Biochemist: The target is a DUF721 domain-containing protein from the FCB group: MSDKPIRLGDALRTFLEESKVGERLEEATVVPEWAERVGPRIAAVTTPLRVSRGTLLVAVRSSAWMMELRLMEREIVRRLNEGRQRGRIEKIRFVMSDDPHGKGE

The starting binder is a nanobody: QVQLQESGGGLVQPGGSLRLSCAASGFTFSSVAMRWYRQAPGEEREFVAFITSSGGRANYADSVKGRFTISRDNGKNTLYLQMNSLKPEDTAVYFCVAIDLADGDSWGQGTQVTVSS

The predicted pose of the binder on its target:
């Protein structure tokens, strides 16, 4: 009954899902999923940088979009969290990207 | 021009199965994540399942996890929802959704799923 080998990948995945390390790893998957969750137009003007303690840091390349994105934060958070039982995002911090051509006046 | 057409709904007994399809056109289907939502009478629309543009990762609402499977065929521009072990509380209109938060959501017209004895 107990003589079949368990694949190493399956055992590791189960452990991670049952631990708080799994929570942090799931949280981090938000970064590669950003474009999938917000759509191509927002993705074209943003860069997700990192997640720390439920806060996703997002660089924004368009000052016009900065205001719109802040107004949409609650909806974006809801969309990021759809289907996430672990690693949920609590808020997003939007910051302006530096523009090398625009940093001098 | 985004067009989404759901099909495959119907009446089924508890414990039964249905497979929903959503034919998509008017956009590059393979570049967009897709979702299923549902709405029961008198309720708000509820998230059901999400799938990445490649189909490599899917997420589910807790209420359907283990019973429903979202999938896609990017060659046929079609999204699917396999629904197994159906319960009366799964009764709803099911919508296929392509979301671009900047331009608003594109929703299909929905297909009715009714689970009753």
């Amino acid at each position: 009954m107990s003589d079949k080998p368990i694949r190493l990948g399956d055992a590791l995945r189960t452990f991670l899902e049952e631990s708080k390390v799994g929570e942090r790893l799931e949280e981090a998957t938000v970064v590669p999923e950003w474009a999938e969750r917000v759509g191509p137009r927002i993705a074209a003007v943003t860069t997700p940088l990192r997640v720390s303690r439920g806060t996703l840091l997002v660089a924004v390349r368009s000052s016009a979009w900065m205001m719109e994105l802040r107004l949409m934060e609650r909806e974006i958070v809801r969309r990021l969290n759809e289907g996430r039982q672990r690693g949920r995002i609590e808020k997003i911090r939007f910051v302006m990207s530096d523009d090398p051509h625009g940093k001098g006046e | 021009q985004v067009q989404l057409q759901e099909s495959g709904g119907g009446l089924v007994q508890p414990g039964g199965s249905l497979r929903l399809s959503c034919a998509a056109s008017g956009f590059t289907f393979s570049s967009v994540a897709m979702r299923w939502y549902r709405q029961a009478p008198g309720e708000e629309r509820e998230f059901v399942a999400f799938i990445t543009s490649s189909g490599g990762r899917a997420n589910y609402a807790d209420s359907v996890k283990g019973r429903f499977t979202i999938s896609r065929d990017n060659g046929k521009n079609t999204l699917y929802l396999q629904m197994n072990s159906l319960k009366p509380e799964d009764t709803a209109v099911y919508f296929c959704v392509a979301i671009d938060l900047a331009d608003g959501d594109s929703w299909g017209q929905g297909t009715q799923v009714t689970v009753s004895s």

What does the site look like?

Structural biologist: All the structures and binding effects here are predicted, not measured. Numbering runs sequentially along each chain, without an antibody scheme.

The site is mostly helical and highly charged. The binder's CDR2 lies against target E33, E36 and R37, while its framework meets the target's E82 to Q85 loop. In CDR3, L101 nestles among target V38, I42, M72, I76 and R79, and the binder's D103 and D105 form salt bridges with target R41 and R79, respectively.

Biochemist: Would a design with F50->L and N59->Q, both in CDR2, be preferred over the start?

Structural biologist: No, the start is predicted to bind better and remains the working design. Q59 keeps the hydrogen bond to target R37 and adds one to E33. But where the F50 ring covers target E36 and R37, leucine reaches only R37. That loss may outweigh the new bond.

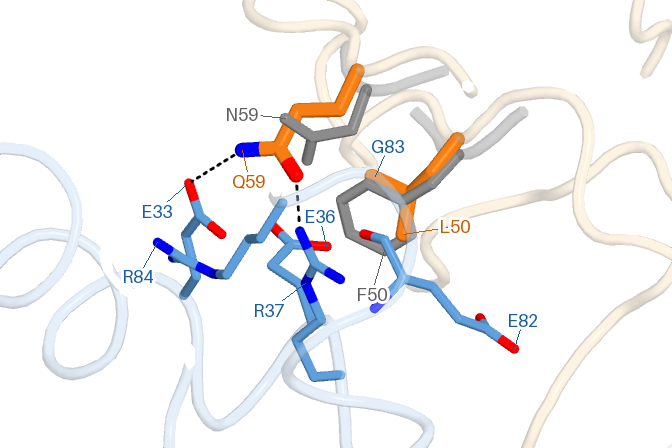
F50->L and N59->Q are shown near target E33, E36 and R37, with old side chains gray, new ones orange and target residues blue. Here and below, any dashes link polar atoms that lie close in one sampled model; the description keeps to bonds found in a majority of the models.

Biochemist: Would S53->H in CDR2, with I99->E and D103->W in CDR3, count as affinity maturation?

Structural biologist: No, predicted affinity erodes. H53 preserves the hydrogen bonds to target E36. E99 turns a packing contact with target R79 into a salt bridge, but sits near the like-charged E82. W103 still leans on target R41, without the aspartate's salt bridge. Either electrostatic cost could contribute.

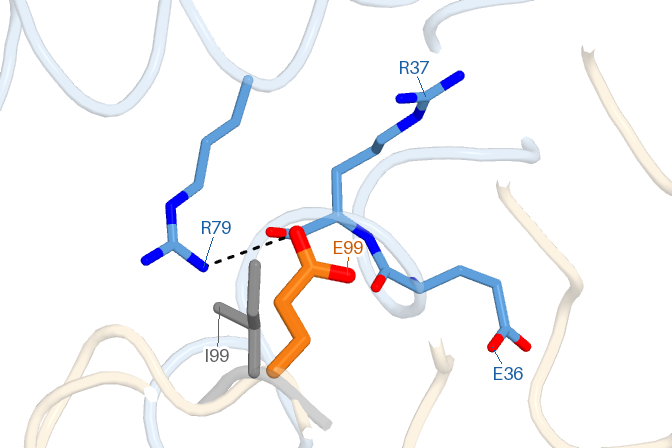
I99->E is shown with target E36, R37 and R79.

Biochemist: Do S31->D in CDR1, N59->K and I99->S make a stronger or weaker candidate?

Structural biologist: Stronger, the predictions suggest, so this becomes the working design. Binder position 59 trades its contacts with target R37 and G83 for a salt bridge to E33, which binder R57 gives up. S99 lacks isoleucine's contact with target R79, and position 31 has no stable contact either way. The lysine is a plausible contributor, though it isn't isolated.

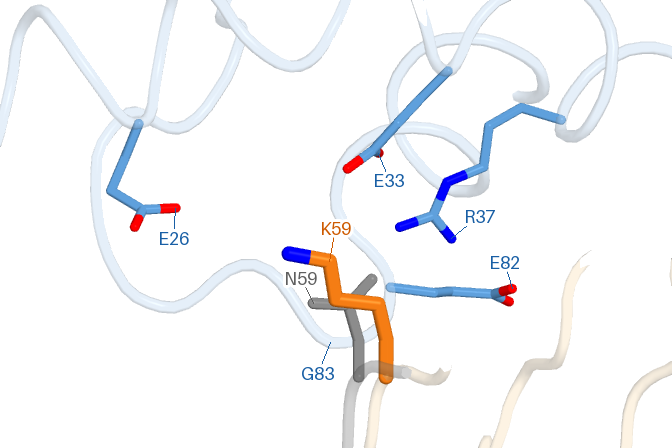
N59->K is shown with target E33, R37 and G83.

Biochemist: Do F50->Y and T52->S in CDR2 strengthen binding?

Structural biologist: No, modelled binding gets much weaker. Y50 hydrogen-bonds to target E36 instead of packing against it, while binder A33 loses its contact with E36 and S53 loses its backbone bond there. S52 touches E36 as threonine does. The added hydroxyl may disturb the arrangement around that glutamate.

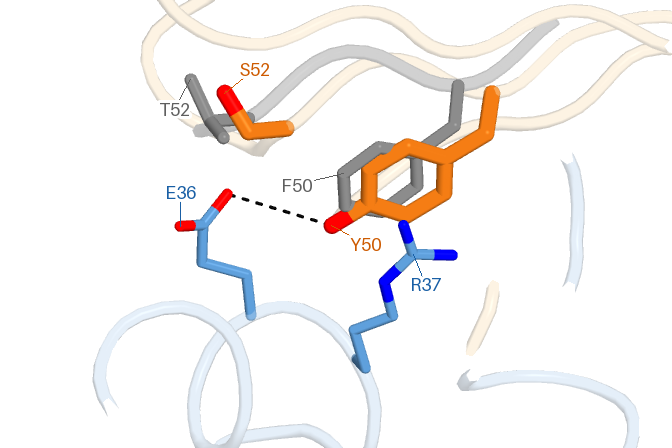
F50->Y and T52->S are shown beside target E36 and R37.

Biochemist: In the model, does T52->S with the reversion K59->N tighten or loosen the complex?

Structural biologist: It loosens the modelled complex. N59 recovers its contacts with target R37 and G83, and binder R57 takes back the salt bridge to E33. Since S52 still rests on target E36, I infer that lysine at 59 is the better partner for E33.

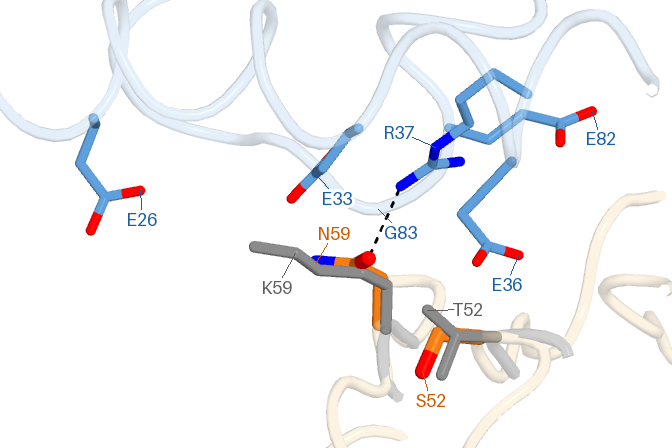
K59->N and T52->S are shown with target E33, E36, R37 and G83.

Biochemist: Would D31->Q and A33->G in CDR1, plus R57->I in CDR2, be preferred over the working design?

Structural biologist: Yes, this design is predicted to bind better, and all three carry forward. G33 replaces alanine's packing against target E36 with a backbone hydrogen bond, perhaps because losing the methyl allows a closer approach. I57 settles against target P32 and E33, which the arginine only grazes. Binder K59 gains a hydrogen bond to target T29, while Q31 just brushes E36.

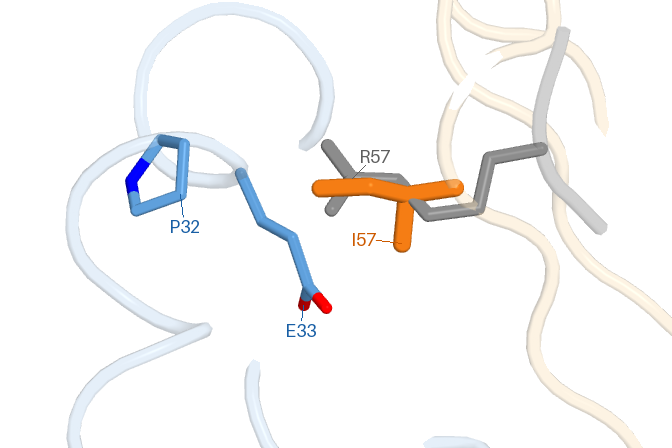
R57->I is shown beside target P32 and E33.

Biochemist: Would S53->Y, with L101->F and A102->V in CDR3, mature affinity?

Structural biologist: No, computed affinity falls sharply. Y53 lies against target E36, G39 and P40 but forfeits serine's hydrogen bonds to E36, and binder G33 loses its bond too. F101 keeps much of leucine's packing, yet loses target M72 and the backbone bond to V38. V102 loses target I42. The added bulk may keep both loops from seating closely.

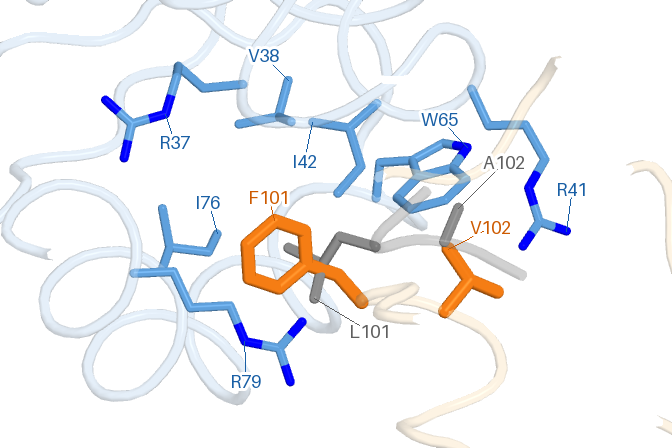
L101->F and A102->V are shown among target V38, R41, I42, W65 and I76.

Biochemist: Is a design with I57->V, L101->Y and A102->F a stronger or weaker candidate?

Structural biologist: Weaker, by prediction. Of leucine's target partners, Y101 retains only I42. F102 meets target M72 instead of R41, I42 and W65, and the shorter V57 hardly reaches E33. The aromatic pair seems a poor fit for the space that leucine and alanine fill.

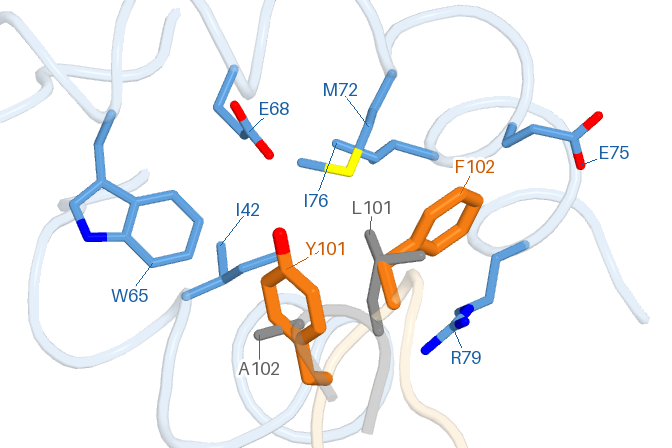
L101->Y and A102->F are shown with target I42, W65, M72 and I76.

Biochemist: Do A102->V and D103->N strengthen binding?

Structural biologist: No, binding is expected to weaken. Valine keeps alanine's partners, but neutral N103 cannot form the salt bridge and scarcely contacts target R41. Binder I57 also slips off target P32. The missing charge is the likeliest explanation, although valine could share the cost.

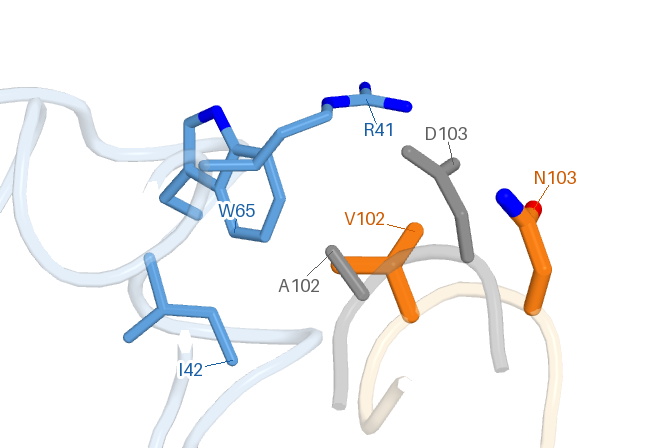
A102->V and D103->N are shown with target R41, I42 and W65.

Biochemist: Do K59->D, A102->D and D103->Q tighten or loosen the modelled complex?

Structural biologist: They loosen it greatly, and the prediction no longer places the binder reliably, so I can reason only from the old contacts. D59 would face target E33 with the same charge, D102 would bring a carboxylate against hydrophobic I42 and W65, and Q103 would give up the salt bridge to R41.

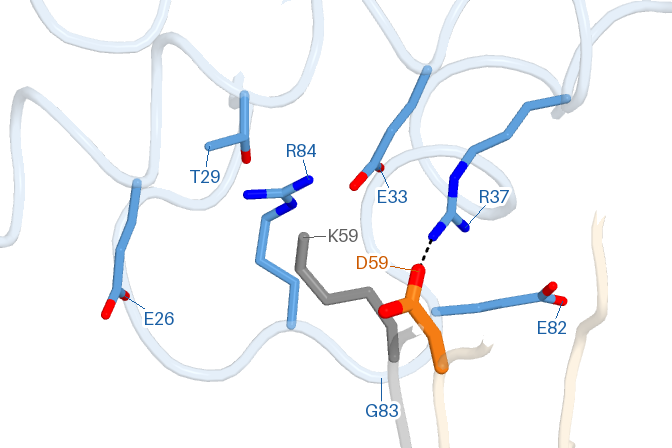
K59->D is shown with target T29, E33 and R84.

Biochemist: Would G33->S, L101->E and D103->T be preferred for engaging the target?

Structural biologist: No, the working design is predicted to bind far better. The variant has no dependable bound arrangement. Presumably glutamate is costly in leucine's hydrophobic niche, and threonine cannot match the charge of target R41. Serine might also crowd glycine's backbone bond to target E36.

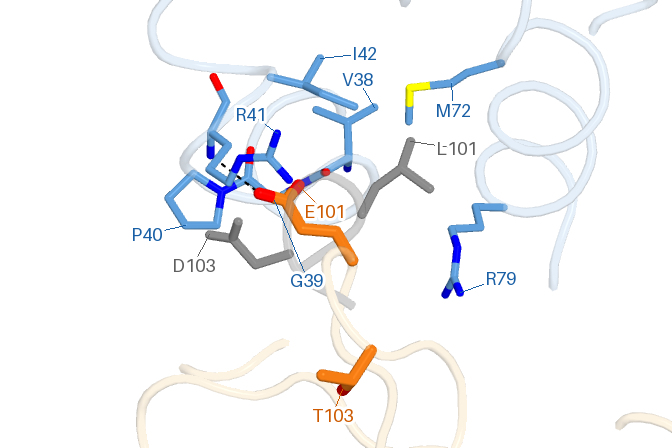
L101->E and D103->T are shown with target V38, R41, I42 and M72.

Biochemist: Would F50->Y, with D100->S and D105->E in CDR3, be affinity-maturing?

Structural biologist: No, predicted affinity erodes severely, and the binder's placement is uncertain. In the working design, F50 covers target E33, E36 and R37, D105 pairs with R79, and D100 only skims the surface. Tyrosine is again suspect, though the longer E105 might also misalign the salt bridge.

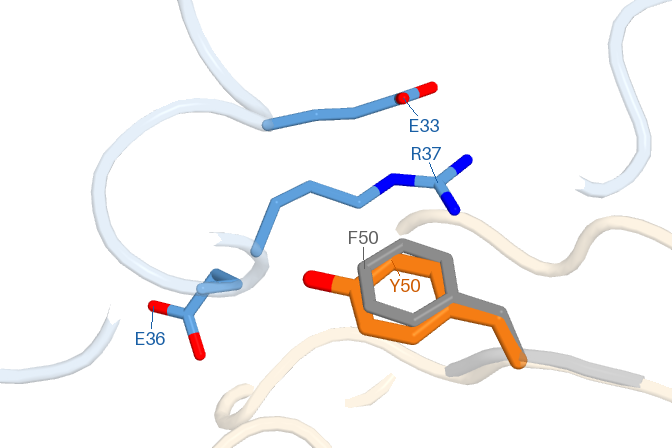
F50->Y is laid onto the earlier design's pose beside target E33, E36 and R37.

Biochemist: Do F50->G, S99->T and D105->I give a stronger or weaker candidate?

Structural biologist: Much weaker in the model, again without a trustworthy structure. Glycine removes the ring that lies over target E33, E36 and R37, and isoleucine removes the charge that pairs with R79. Both seem more consequential than changing binder S99, whose contacts are marginal.

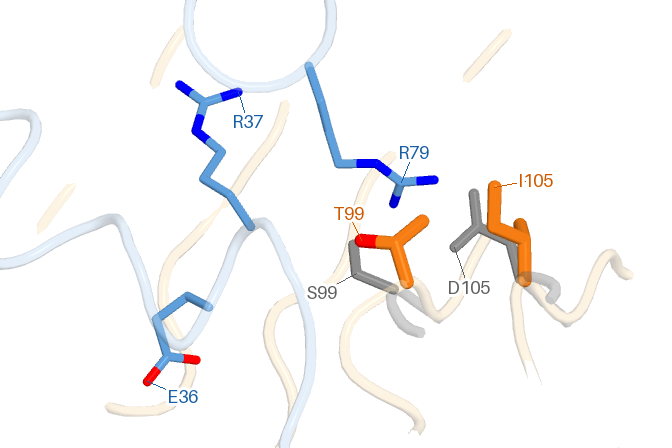
S99->T and D105->I are laid onto the earlier design's pose near target E36, R37 and R79.

Biochemist: Does combining F50->Y, D100->G and L101->I strengthen binding?

Structural biologist: No, computed binding gets far weaker. Y50 keeps only target R37. I101, although as hydrophobic as leucine, loses target M72 and the backbone bond to V38. Branching nearer the backbone, or flexibility from G100, which itself makes little contact, may unsettle the loop, but neither can be separated from the tyrosine's effect.

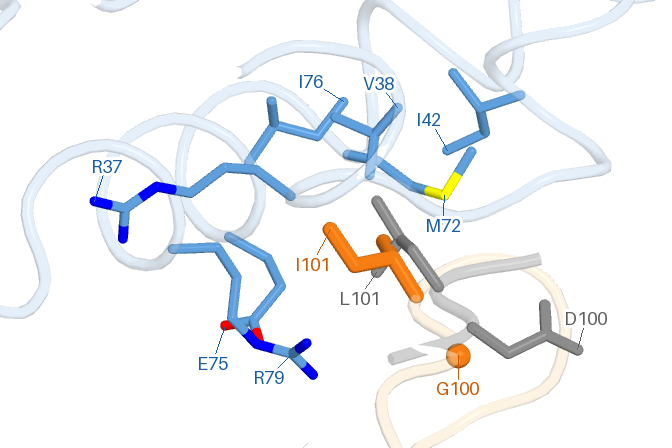
L101->I and D100->G are shown with target V38, I42, M72, I76 and R79.

Biochemist: Does V32->Y in CDR1, with I57->L and L101->R, tighten or loosen the complex?

Structural biologist: It loosens the modelled complex considerably. Y32 gains packing against target P40, while L57 keeps E33 but loses P32. R101 gains a backbone bond to target R79, but abandons the one to V38 and most of leucine's hydrophobic contacts, and sits near positively charged R41. Lost packing and repulsion probably both matter.

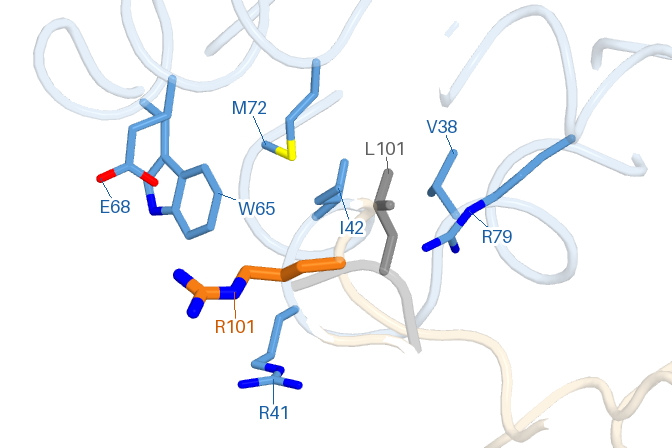
L101->R is shown with target V38, R41, I42 and R79.

Biochemist: Would T52->S with D100->R be preferred over the working design?

Structural biologist: Yes, it is predicted to bind better, and both substitutions are kept. The contacts don't readily explain why. S52 still rests on target E36, and R100, like the aspartate, only grazes V38 and G39. Binder V32 gains target P40, but G33 and K59 lose their hydrogen bonds to E36 and T29, and I57 loses P32.

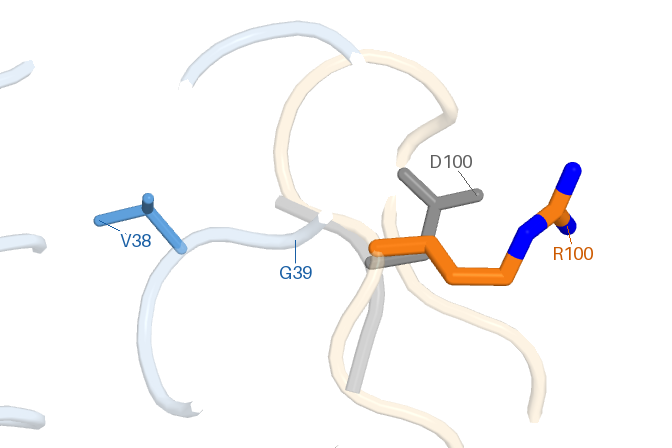
D100->R is shown near target V38 and G39.

Biochemist: Which design comes out best overall?

Structural biologist: That one, which is predicted to bind far better than the start and has a confidently modelled interface. It carries S31->Q, A33->G, T52->S, R57->I, N59->K, I99->S and D100->R.

Its sequence is: QVQLQESGGGLVQPGGSLRLSCAASGFTFSQVGMRWYRQAPGEEREFVAFISSSGGIAKYADSVKGRFTISRDNGKNTLYLQMNSLKPEDTAVYFCVASRLADGDSWGQGTQVTVSS

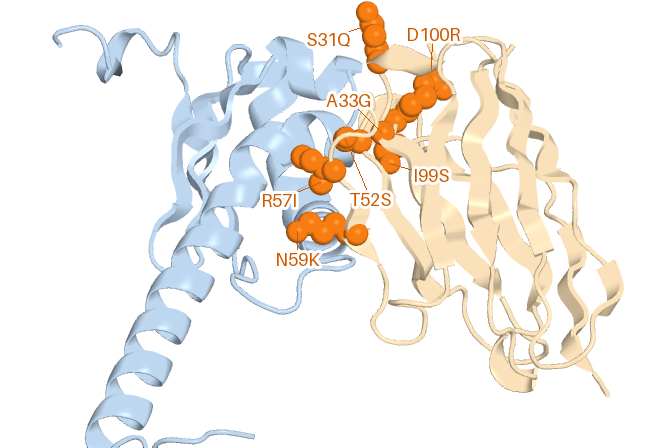
The whole final complex is shown with the target pale blue, the binder pale orange and side chains that differ from the start as orange spheres.

Biochemist: So what does this target want from a binder?

Structural biologist: The substitutions come in groups, so single-position preferences are inferences. In CDR3, the predictions favor leucine at 101, fitting among target V38, I42, M72 and I76 with its backbone bonded to V38. They favor a small alanine at 102 against target I42 and W65, and aspartates at 103 and 105 for target R41 and R79.

In CDR2, they favor phenylalanine at 50 over target E36 and R37, serine at 53 to hydrogen-bond with E36, isoleucine at 57 against E33, and lysine at 59 to pair with that glutamate. Glycine at binder position 33 accompanies a predicted gain. The binder's framework residues R35, Y37, F47 and D62 hold the target's E82 to Q85 loop, though no alternatives are compared there.

The predictions argue against aromatic, charged or beta-branched residues at binder position 101, bulk or charge at 102, neutralizing 103 or 105, and replacing F50, even with tyrosine. The room for change appears to lie at lightly engaged positions such as 31, 99 and 100.